Engineer: Which surface of the target does the binder cover?

Analyst: A patch of strands, adjoining loops and a little helix on 6-carboxy-5,6,7,8-tetrahydropterin synthase from an unclassified Candidatus Omnitrophota bacterium. All structures here, and all judgments of whether binding rises, falls or holds, are computed rather than measured.

Engineer: The target sequence is: MYEISIEDEFSAAHFLKLYDGSWERRHGHNWKVSVVVRSDTLDSMEVVVDFEALKPNLKKVLSEFAHICFNDHPEFKGGRKNPSTENIAKLIHDRLKVNFKSKTARLVKVTVCETPDACASYYPNR

The starting nanobody, numbered sequentially rather than by an antibody scheme, is: QVQLVESGGGLVQAGGSLRLSCAASGRTDNIVYMGWFRQAPGKEREFVAVVFVSTGVTDYAHSVKGRFTISRDNAKNTVYLQMNSLKPEDTAVYYCAVLESRGDGSSYLYWGQGTQVTVSS

Predicted complex (target, then binder):
Amino acid sequence: MYEISIEDEFSAAHFLKLYDGSWERRHGHNWKVSVVVRSDTLDSMEVVVDFEALKPNLKKVLSEFAHICFNDHPEFKGGRKNPSTENIAKLIHDRLKVNFKSKTARLVKVTVCETPDACASYYPNR
Amino acid sequence: QVQLVESGGGLVQAGGSLRLSCAASGRTDNIVYMGWFRQAPGKEREFVAVVFVSTGVTDYAHSVKGRFTISRDNAKNTVYLQMNSLKPEDTAVYYCAVLESRGDGSSYLYWGQGTQVTVSS
């Protein structure tokens, strides 16, 4: 079993609908993103997946969210879902998966941190 | 409504400096960020720098990191872009951008008229 990870970051704003139905104050973060990929076997270059393929895919996905307010994104617009760190992690995973091409490797975790000490992870196969 | 007034553009030799400013007026209570984008002839508008109002968090395009500094005067709702070590490839129209959050969970991005920056060799 082999595992690799990459990291990138982006800046965006969000605000959450509170339990009473009101909206919290709007605020922005430098969001840190970590992506974990696993495989039982190595490919012809003896890697899990090429970092030079995985990094641009992540950068392209994060470019969709850079400098937006997540509340305007179609996934969250109109208060349909709260743009919590957990939901942002799942959204990033789902976008990455669209262009993730490997017969042997799998995306196993996406972690998103709104601050260095506050992170959420999405595990697609749990 | 948010009104934006940019200033500070001009012609400068490579290696020189310019400082851009953008004053926001009108409905300014709900500004999420203030920032700068630029557009060279025949190219798409690209991100340069942003500052988030409530947290003070900043971000920069890779091509300008270490050379450009964004700052904000909270009392005047004015954002500045200090541009040092300018290169000919920095030549563009620079647009102030302000993201306003709306009360229904949506937001709107306002643009200034733009200010020309020309960097000669």
């Amino acid at each position: 079993m082999y595992e690799i990870s990459i990291e990138d970051e982006f800046s965006a704003a969000h605000f959450l609908k509170l339990y009473d139905g009101s909206w919290e104050r709007r605020h922005g973060h430098n969001w840190k993103v970590s992506v974990v990929v696993r495989s039982d076997t190595l490919d012809s270059m003896e890697v899990v997946v090429d970092f030079e393929a995985l990094k641009p895919n992540l950068k392209k996905v994060l470019s969709e969210f850079a400098h937006i307010c997540f509340n305007d994104h179609p996934e969250f617009k109109g208060g349909r879902k709260n743009p919590s760190t957990e939901n942002i992690a799942k959204l990033i995973h789902d976008r990455l998966k669209v262009n993730f091409k490997s017969k042997t490797a799998r995306l196993v975790k996406v972690t998103v941190c709104e601050t260095p000490d506050a992170c959420a992870s999405y595990y697609p196969n749990r | 409504q948010v009104q934006l007034v940019e200033s500070g553009g001009g012609l400068v030799q490579a290696g020189g400096s310019l400082r851009l400013s953008c004053a926001a007026s009108g409905r300014t209570d709900n500004i999420v960020y203030m920032g700068w984008f630029r557009q060279a002839p025949g190219k798409e508008r690209e991100f340069v720098a942003v500052v988030f109002v409530s947290t003070g968090v900043t971000d920069y395009a890779h091509s300008v990191k270490g050379r450009f500094t964004i700052s904000r005067d909270n009392a005047k709702n004015t954002v500045y872009l200090q541009m040092n070590s300018l290169k000919p490839e920095d030549t563009a129209v620079y647009y102030c951008a302000v993201l306003e959050s709306r009360g229904d969970g949506s937001s709107y991005l306002y643009w200034g008229q733009g200010t020309q920056v020309t960097v000669s060799s």

Is the L109→R variant, in CDR3, predicted to bind less well than this baseline?

Analyst: The starting design has no reliable pose, so L109 has no contacts to describe. No, better binding is predicted, and this becomes the baseline. R109 hydrogen-bonds to the backbone of target H67. Arginine's long reach and hydrogen-bond donors probably supply an anchor that leucine cannot.

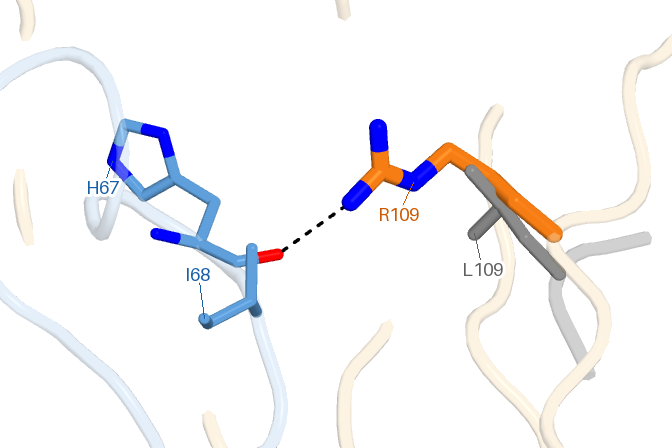
L109→R beside target H67 and I68, with the old side chain gray, the new one orange and target residues blue. Each close-up shows one of several predicted models, with close polar atoms joined by dashes; only those that persist from model to model count as bonds in the text.

Engineer: What's the effect of R102→Y, also in CDR3?

Analyst: R102 only grazes target R26. The predicted effect is positive, so we keep it. Y102 lightly brushes target F15 and R26, and binder S107 gains a backbone hydrogen bond to target D72. With so little direct contact, the benefit may come from removing a positive charge near R26.

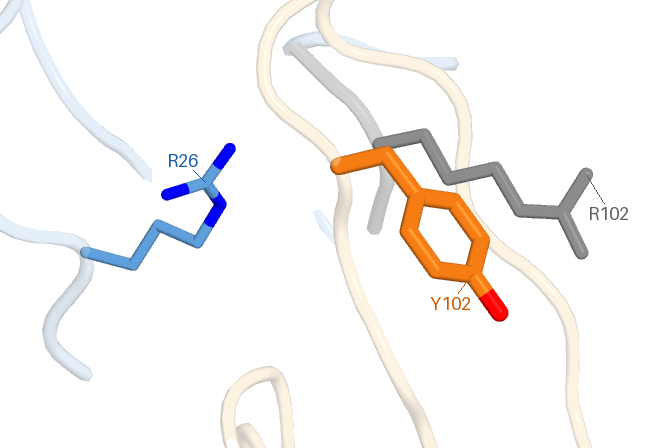
R102→Y with target R26.

Engineer: Is S101→I + Y102→K + G103→V predicted to be worse at binding than the baseline?

Analyst: In this CDR3 stretch, S101 rests against target R26 and hydrogen-bonds to it through its backbone. Y102 skims target F15 and R26, and G103 skims W23 and R26. Yes, it is predicted to be worse, so the baseline stands. I101 keeps the backbone bond and packs against F15, R26 and C69, K102 bonds to R26 through its backbone, and V103 hardly reaches it. Binder T55 loses its hydrogen bond to target G28. The restored positive charge or lost glycine flexibility could be responsible, but the mutations can't be separated.

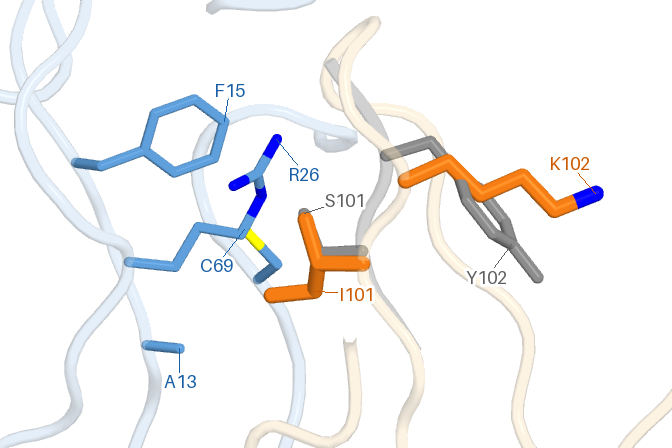
S101→I and Y102→K with target A13, F15, R26 and C69.

Engineer: If we introduced S101→N alone, should we expect improvement?

Analyst: S101 has that packing and backbone bond with target R26. No, expect a steep decline, with no dependable pose, so serine stays. A larger polar side chain may sit badly beside the nonpolar F15 and C69 of the target.

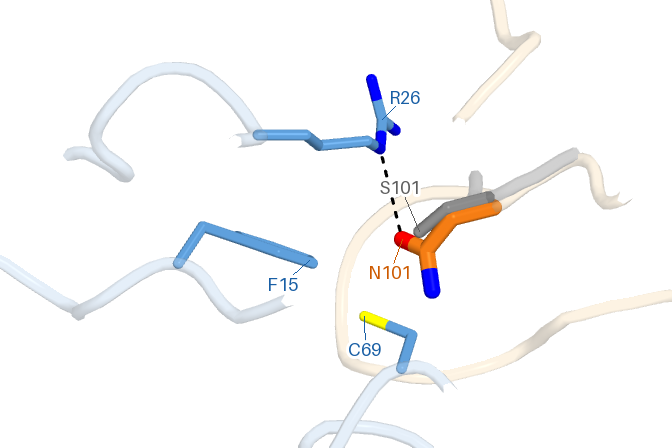
S101→N with target F15, R26 and C69.

Engineer: Where is E100→R predicted to fall: stronger binder, weaker binder or no change?

Analyst: E100, in CDR3, makes no consistent contact with the target. The prediction is a much weaker binder, and we discard it. R100 has no steady contact either, but binder S101 loses its bond to target R26, and S107 its packing on target D72. Reversing the charge may disturb the loop's shape.

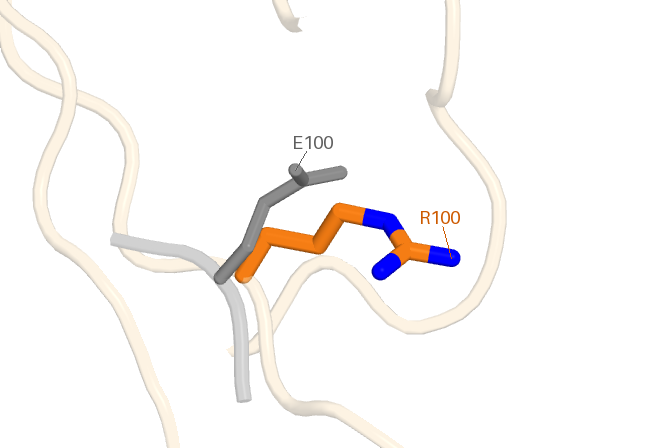
E100→R, with no target residue near enough to draw.

Engineer: Which is predicted to bind more strongly, T55→I + D59→H + L99→W or the baseline?

Analyst: In CDR2, T55 hydrogen-bonds to the backbone of target G28, while D59 lies against target S11 and hydrogen-bonds to it and to H67. L99, in CDR3, packs against target I68. The baseline is predicted to bind far more strongly and stays. The variant has no settled pose. Lost polar contacts or tryptophan's bulk could explain that, though no single mutation can be blamed.

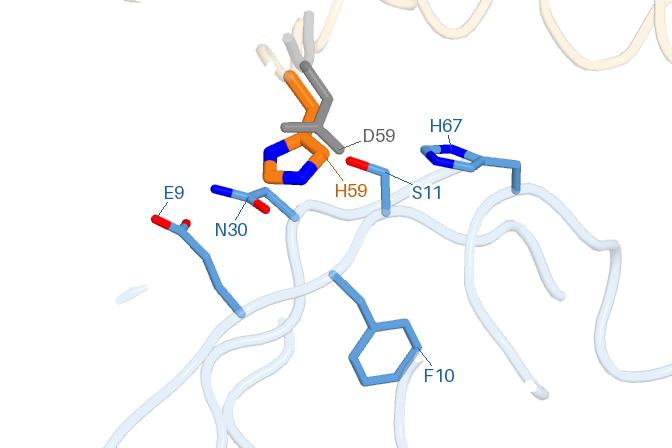
D59→H with target E9, F10, S11, N30 and H67.

Engineer: Is weaker binding predicted for F52→L?

Analyst: F52, in CDR2, lies across target S11, A12, A13 and G28. Yes, much weaker binding is predicted, and no convincing pose emerges, so we drop it. Those small residues leave the target's backbone accessible, and a flat ring probably covers it better than branched leucine does.

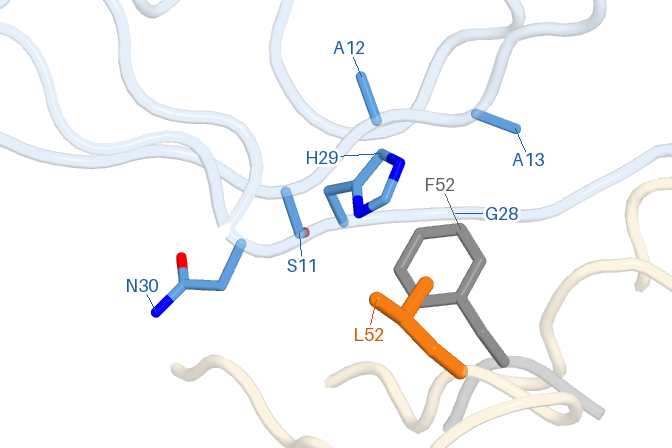
F52→L with target S11, A12, A13, G28, H29 and N30.

Engineer: What's the effect of T58→N?

Analyst: T58, in CDR2, hydrogen-bonds through its backbone to target N30. The predicted effect is neutral, and the baseline is unchanged. N58 keeps that bond, and binder S54 picks up packing against target H27. A main-chain bond plausibly survives because it depends little on the side chain.

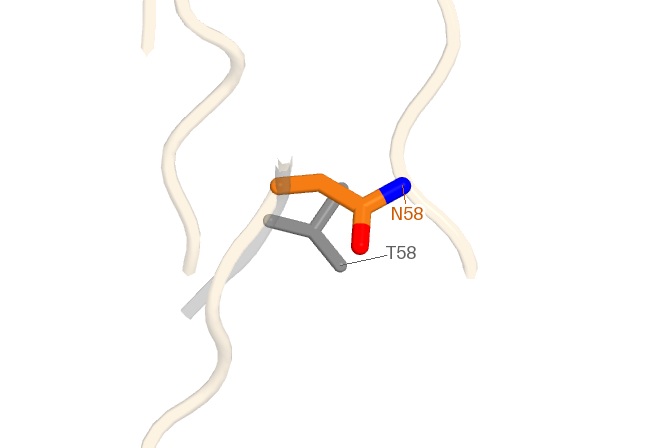
T58→N, with no target residue within drawing range.

Engineer: Is V32→F + Y33→S + T58→S worse than the baseline?

Analyst: In CDR1, V32 grazes target A13 and R26, while Y33 packs against target H67 and hydrogen-bonds to its backbone. T58 has its backbone bond to target N30. Yes, it is predicted to be far worse, with no reliable pose, and is set aside. Losing the ring at 33 or crowding position 32 are plausible causes, but neither is isolated.

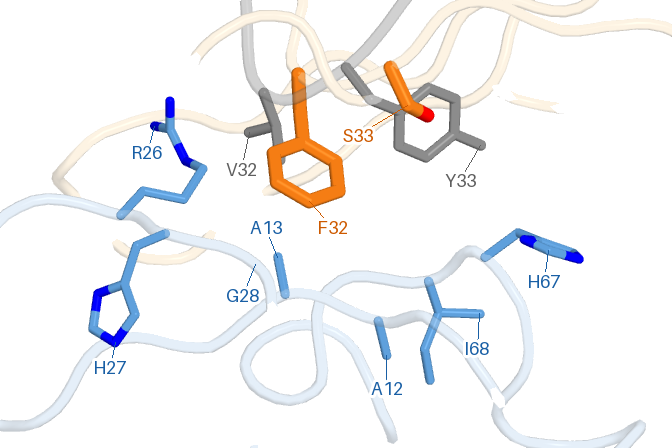
V32→F and Y33→S with target A12, A13, R26, H27, G28, H67 and I68.

Engineer: Should we expect F52→Y to improve the binder?

Analyst: F52 covers target S11, A12, A13 and G28. Yes, improvement is expected, and this is the new baseline. Y52 keeps that packing and adds hydrogen bonds to S11 and the backbone of S11 and A12, while binder S54 now rests against target H27. The ring seems to provide the fit, and the hydroxyl to satisfy polar groups on the strand.

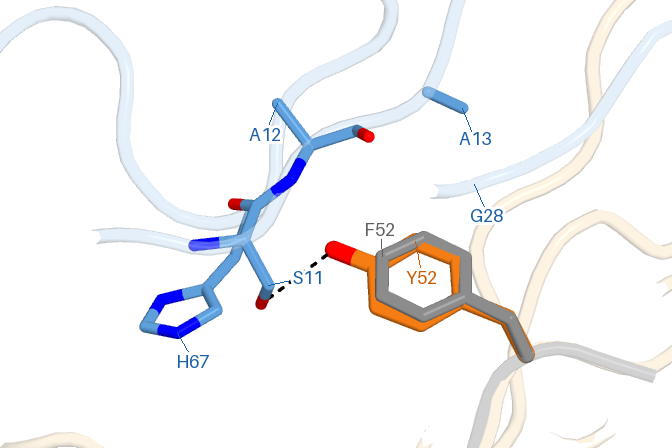
F52→Y with target S11, A12, A13, G28 and H67.

Engineer: How would you sort Y102→R: stronger, weaker or unchanged?

Analyst: Y102 only brushes target F15 and R26. Predicted binding is much weaker, so tyrosine stays. R102 makes a backbone hydrogen bond to R26, so the contacts don't explain the drop. Repulsion from R26 would fit, since both arginine here and the lysine-containing variant fare worse than tyrosine.

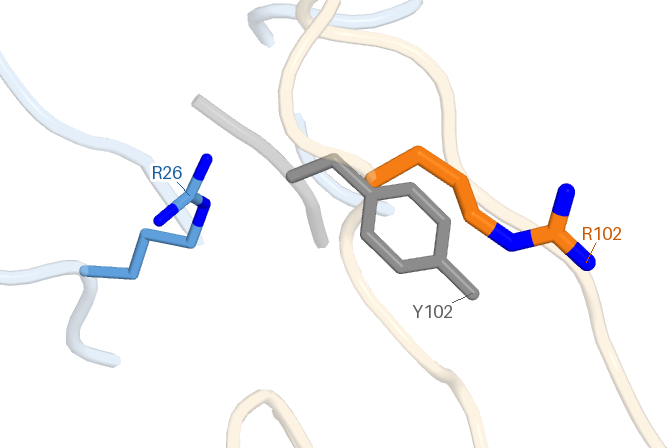
Y102→R with target R26.

Engineer: How does D59→E + S106→H rank against the baseline?

Analyst: D59 hydrogen-bonds to target S11 and H67 and packs on S11, while S106, in CDR3, scarcely meets target D72. The baseline is predicted to be far stronger and remains. The variant lacks a trustworthy pose. Glutamate keeps the charge but may be too long for those bonds, although the histidine could also be responsible.

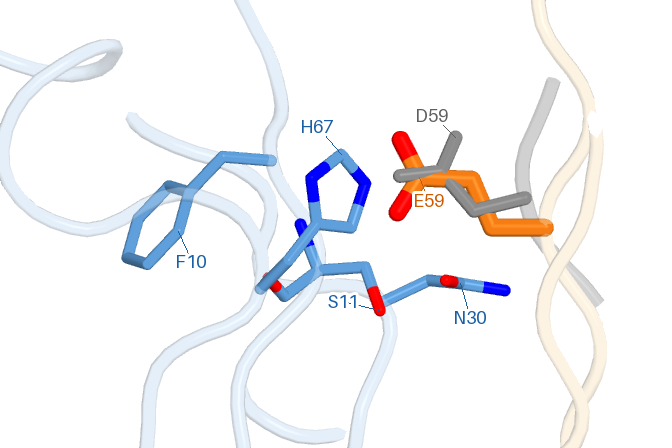
D59→E with target F10, S11, N30 and H67.

Engineer: Is Y33→W + S54→D expected to bind less well?

Analyst: Y33 packs against target H67 and bonds to its backbone, and S54, in CDR2, rests on target H27. No, better binding is expected, and both are carried forward. W33 preserves tyrosine's contacts, while D54 packs against target R25 and R26 and forms a salt bridge with R25. Binder V57 shifts from target N30 to G28. Binder S101 gains packing on target C69 and a hydrogen bond to D72, as S107 loses its bonds to D72. Charge pairing is an attractive explanation, but tryptophan's broader ring may contribute.

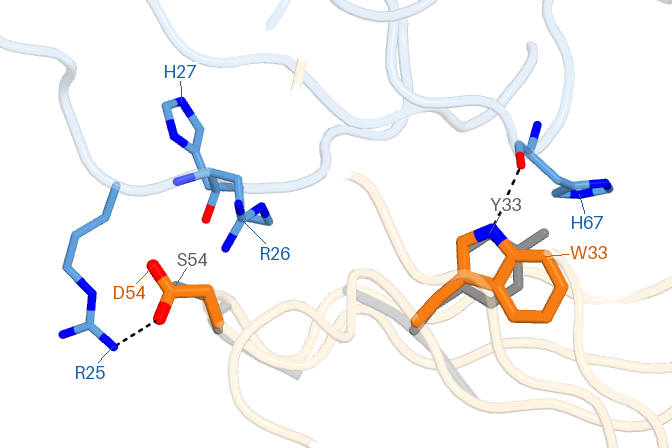
S54→D and Y33→W with target R25, R26, H27 and H67.

Engineer: What's the effect of N30→D + S101→L + S107→T on the binder?

Analyst: Binder N30, in CDR1, packs against and hydrogen-bonds to target R26. S101 bonds to target R26 and D72 and touches C69, and S107, in CDR3, leans on D72. The predicted effect is positive, giving a new baseline. D30 barely reaches R26, L101 packs against target F15 and R26, and T107 packs on D72 and bonds to it through side chain and backbone. Binder I31 gains a backbone bond to R26, and D54 a salt bridge with it. Binder G103 and D104 lose backbone bonds to D72, but D104 also escapes that nearby like charge. Nonpolar packing and reduced repulsion may both help, though the credit can't be divided.

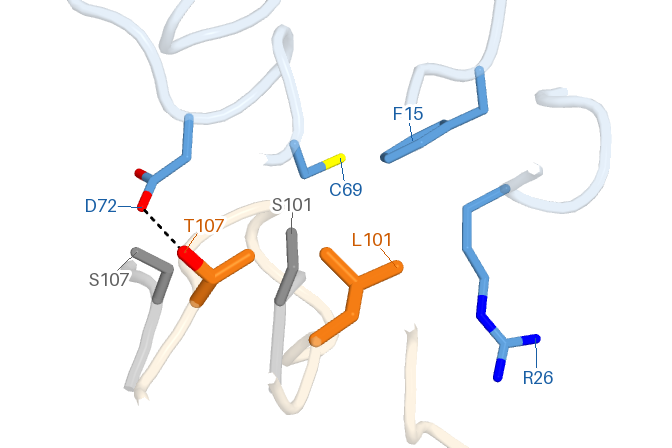
S101→L and S107→T with target F15, R26, C69 and D72.

Engineer: Is S106→I worse than the baseline?

Analyst: S106 makes only glancing contact with target D72. No, it is predicted to be about equivalent, so we keep serine. I106 packs against target K77, while binder D54 loses its salt bridge with target R26. Those changes may offset each other.

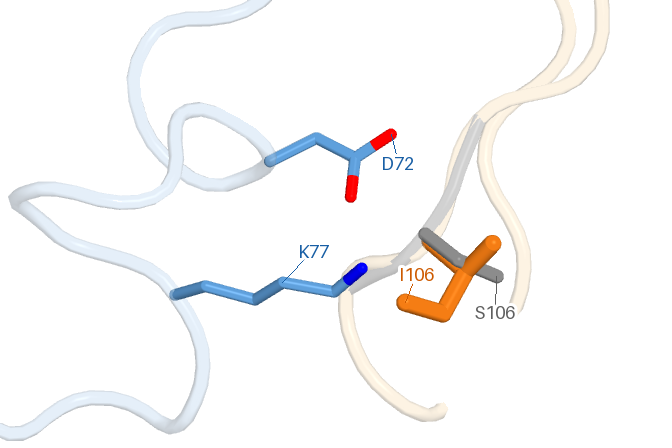
S106→I with target D72 and K77.

Engineer: Which design is best overall?

Analyst: The one carrying N30→D + Y33→W + F52→Y + S54→D + S101→L + R102→Y + S107→T + L109→R. It has a confident modelled interface and is predicted to bind far better than the start.

Its sequence is: QVQLVESGGGLVQAGGSLRLSCAASGRTDDIVWMGWFRQAPGKEREFVAVVYVDTGVTDYAHSVKGRFTISRDNAKNTVYLQMNSLKPEDTAVYYCAVLELYGDGSTYRYWGQGTQVTVSS

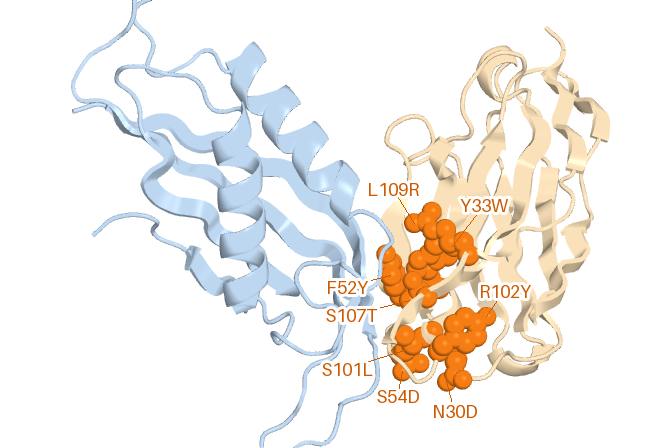
The final complex, with the target pale blue, the binder pale orange and side chains that differ from the start as orange spheres.

Engineer: So what does this target want from a binder?

Analyst: The predictions favor tyrosine at binder position 52, covering target S11 to A13 and G28 and bonding to the strand. Around target H67, they favor arginine at 109 and, on evidence from combined mutations, an aromatic hydrogen-bond donor at 33 and aspartate at 59. Also from combinations, they favor aspartate at 54 facing target R25 and R26, leucine at 101 against F15 and R26, and threonine at 107 on D72. Binder T55, V57 and the backbone of 58 hold the target's H27 to N30 strand, while L99 covers target I68.

They disfavor leucine at 52, asparagine at 101 and arginine at 100 or 102, even though those last positions hardly touch the target. Asparagine at 58 and isoleucine at 106 look tolerated, with no predicted gain.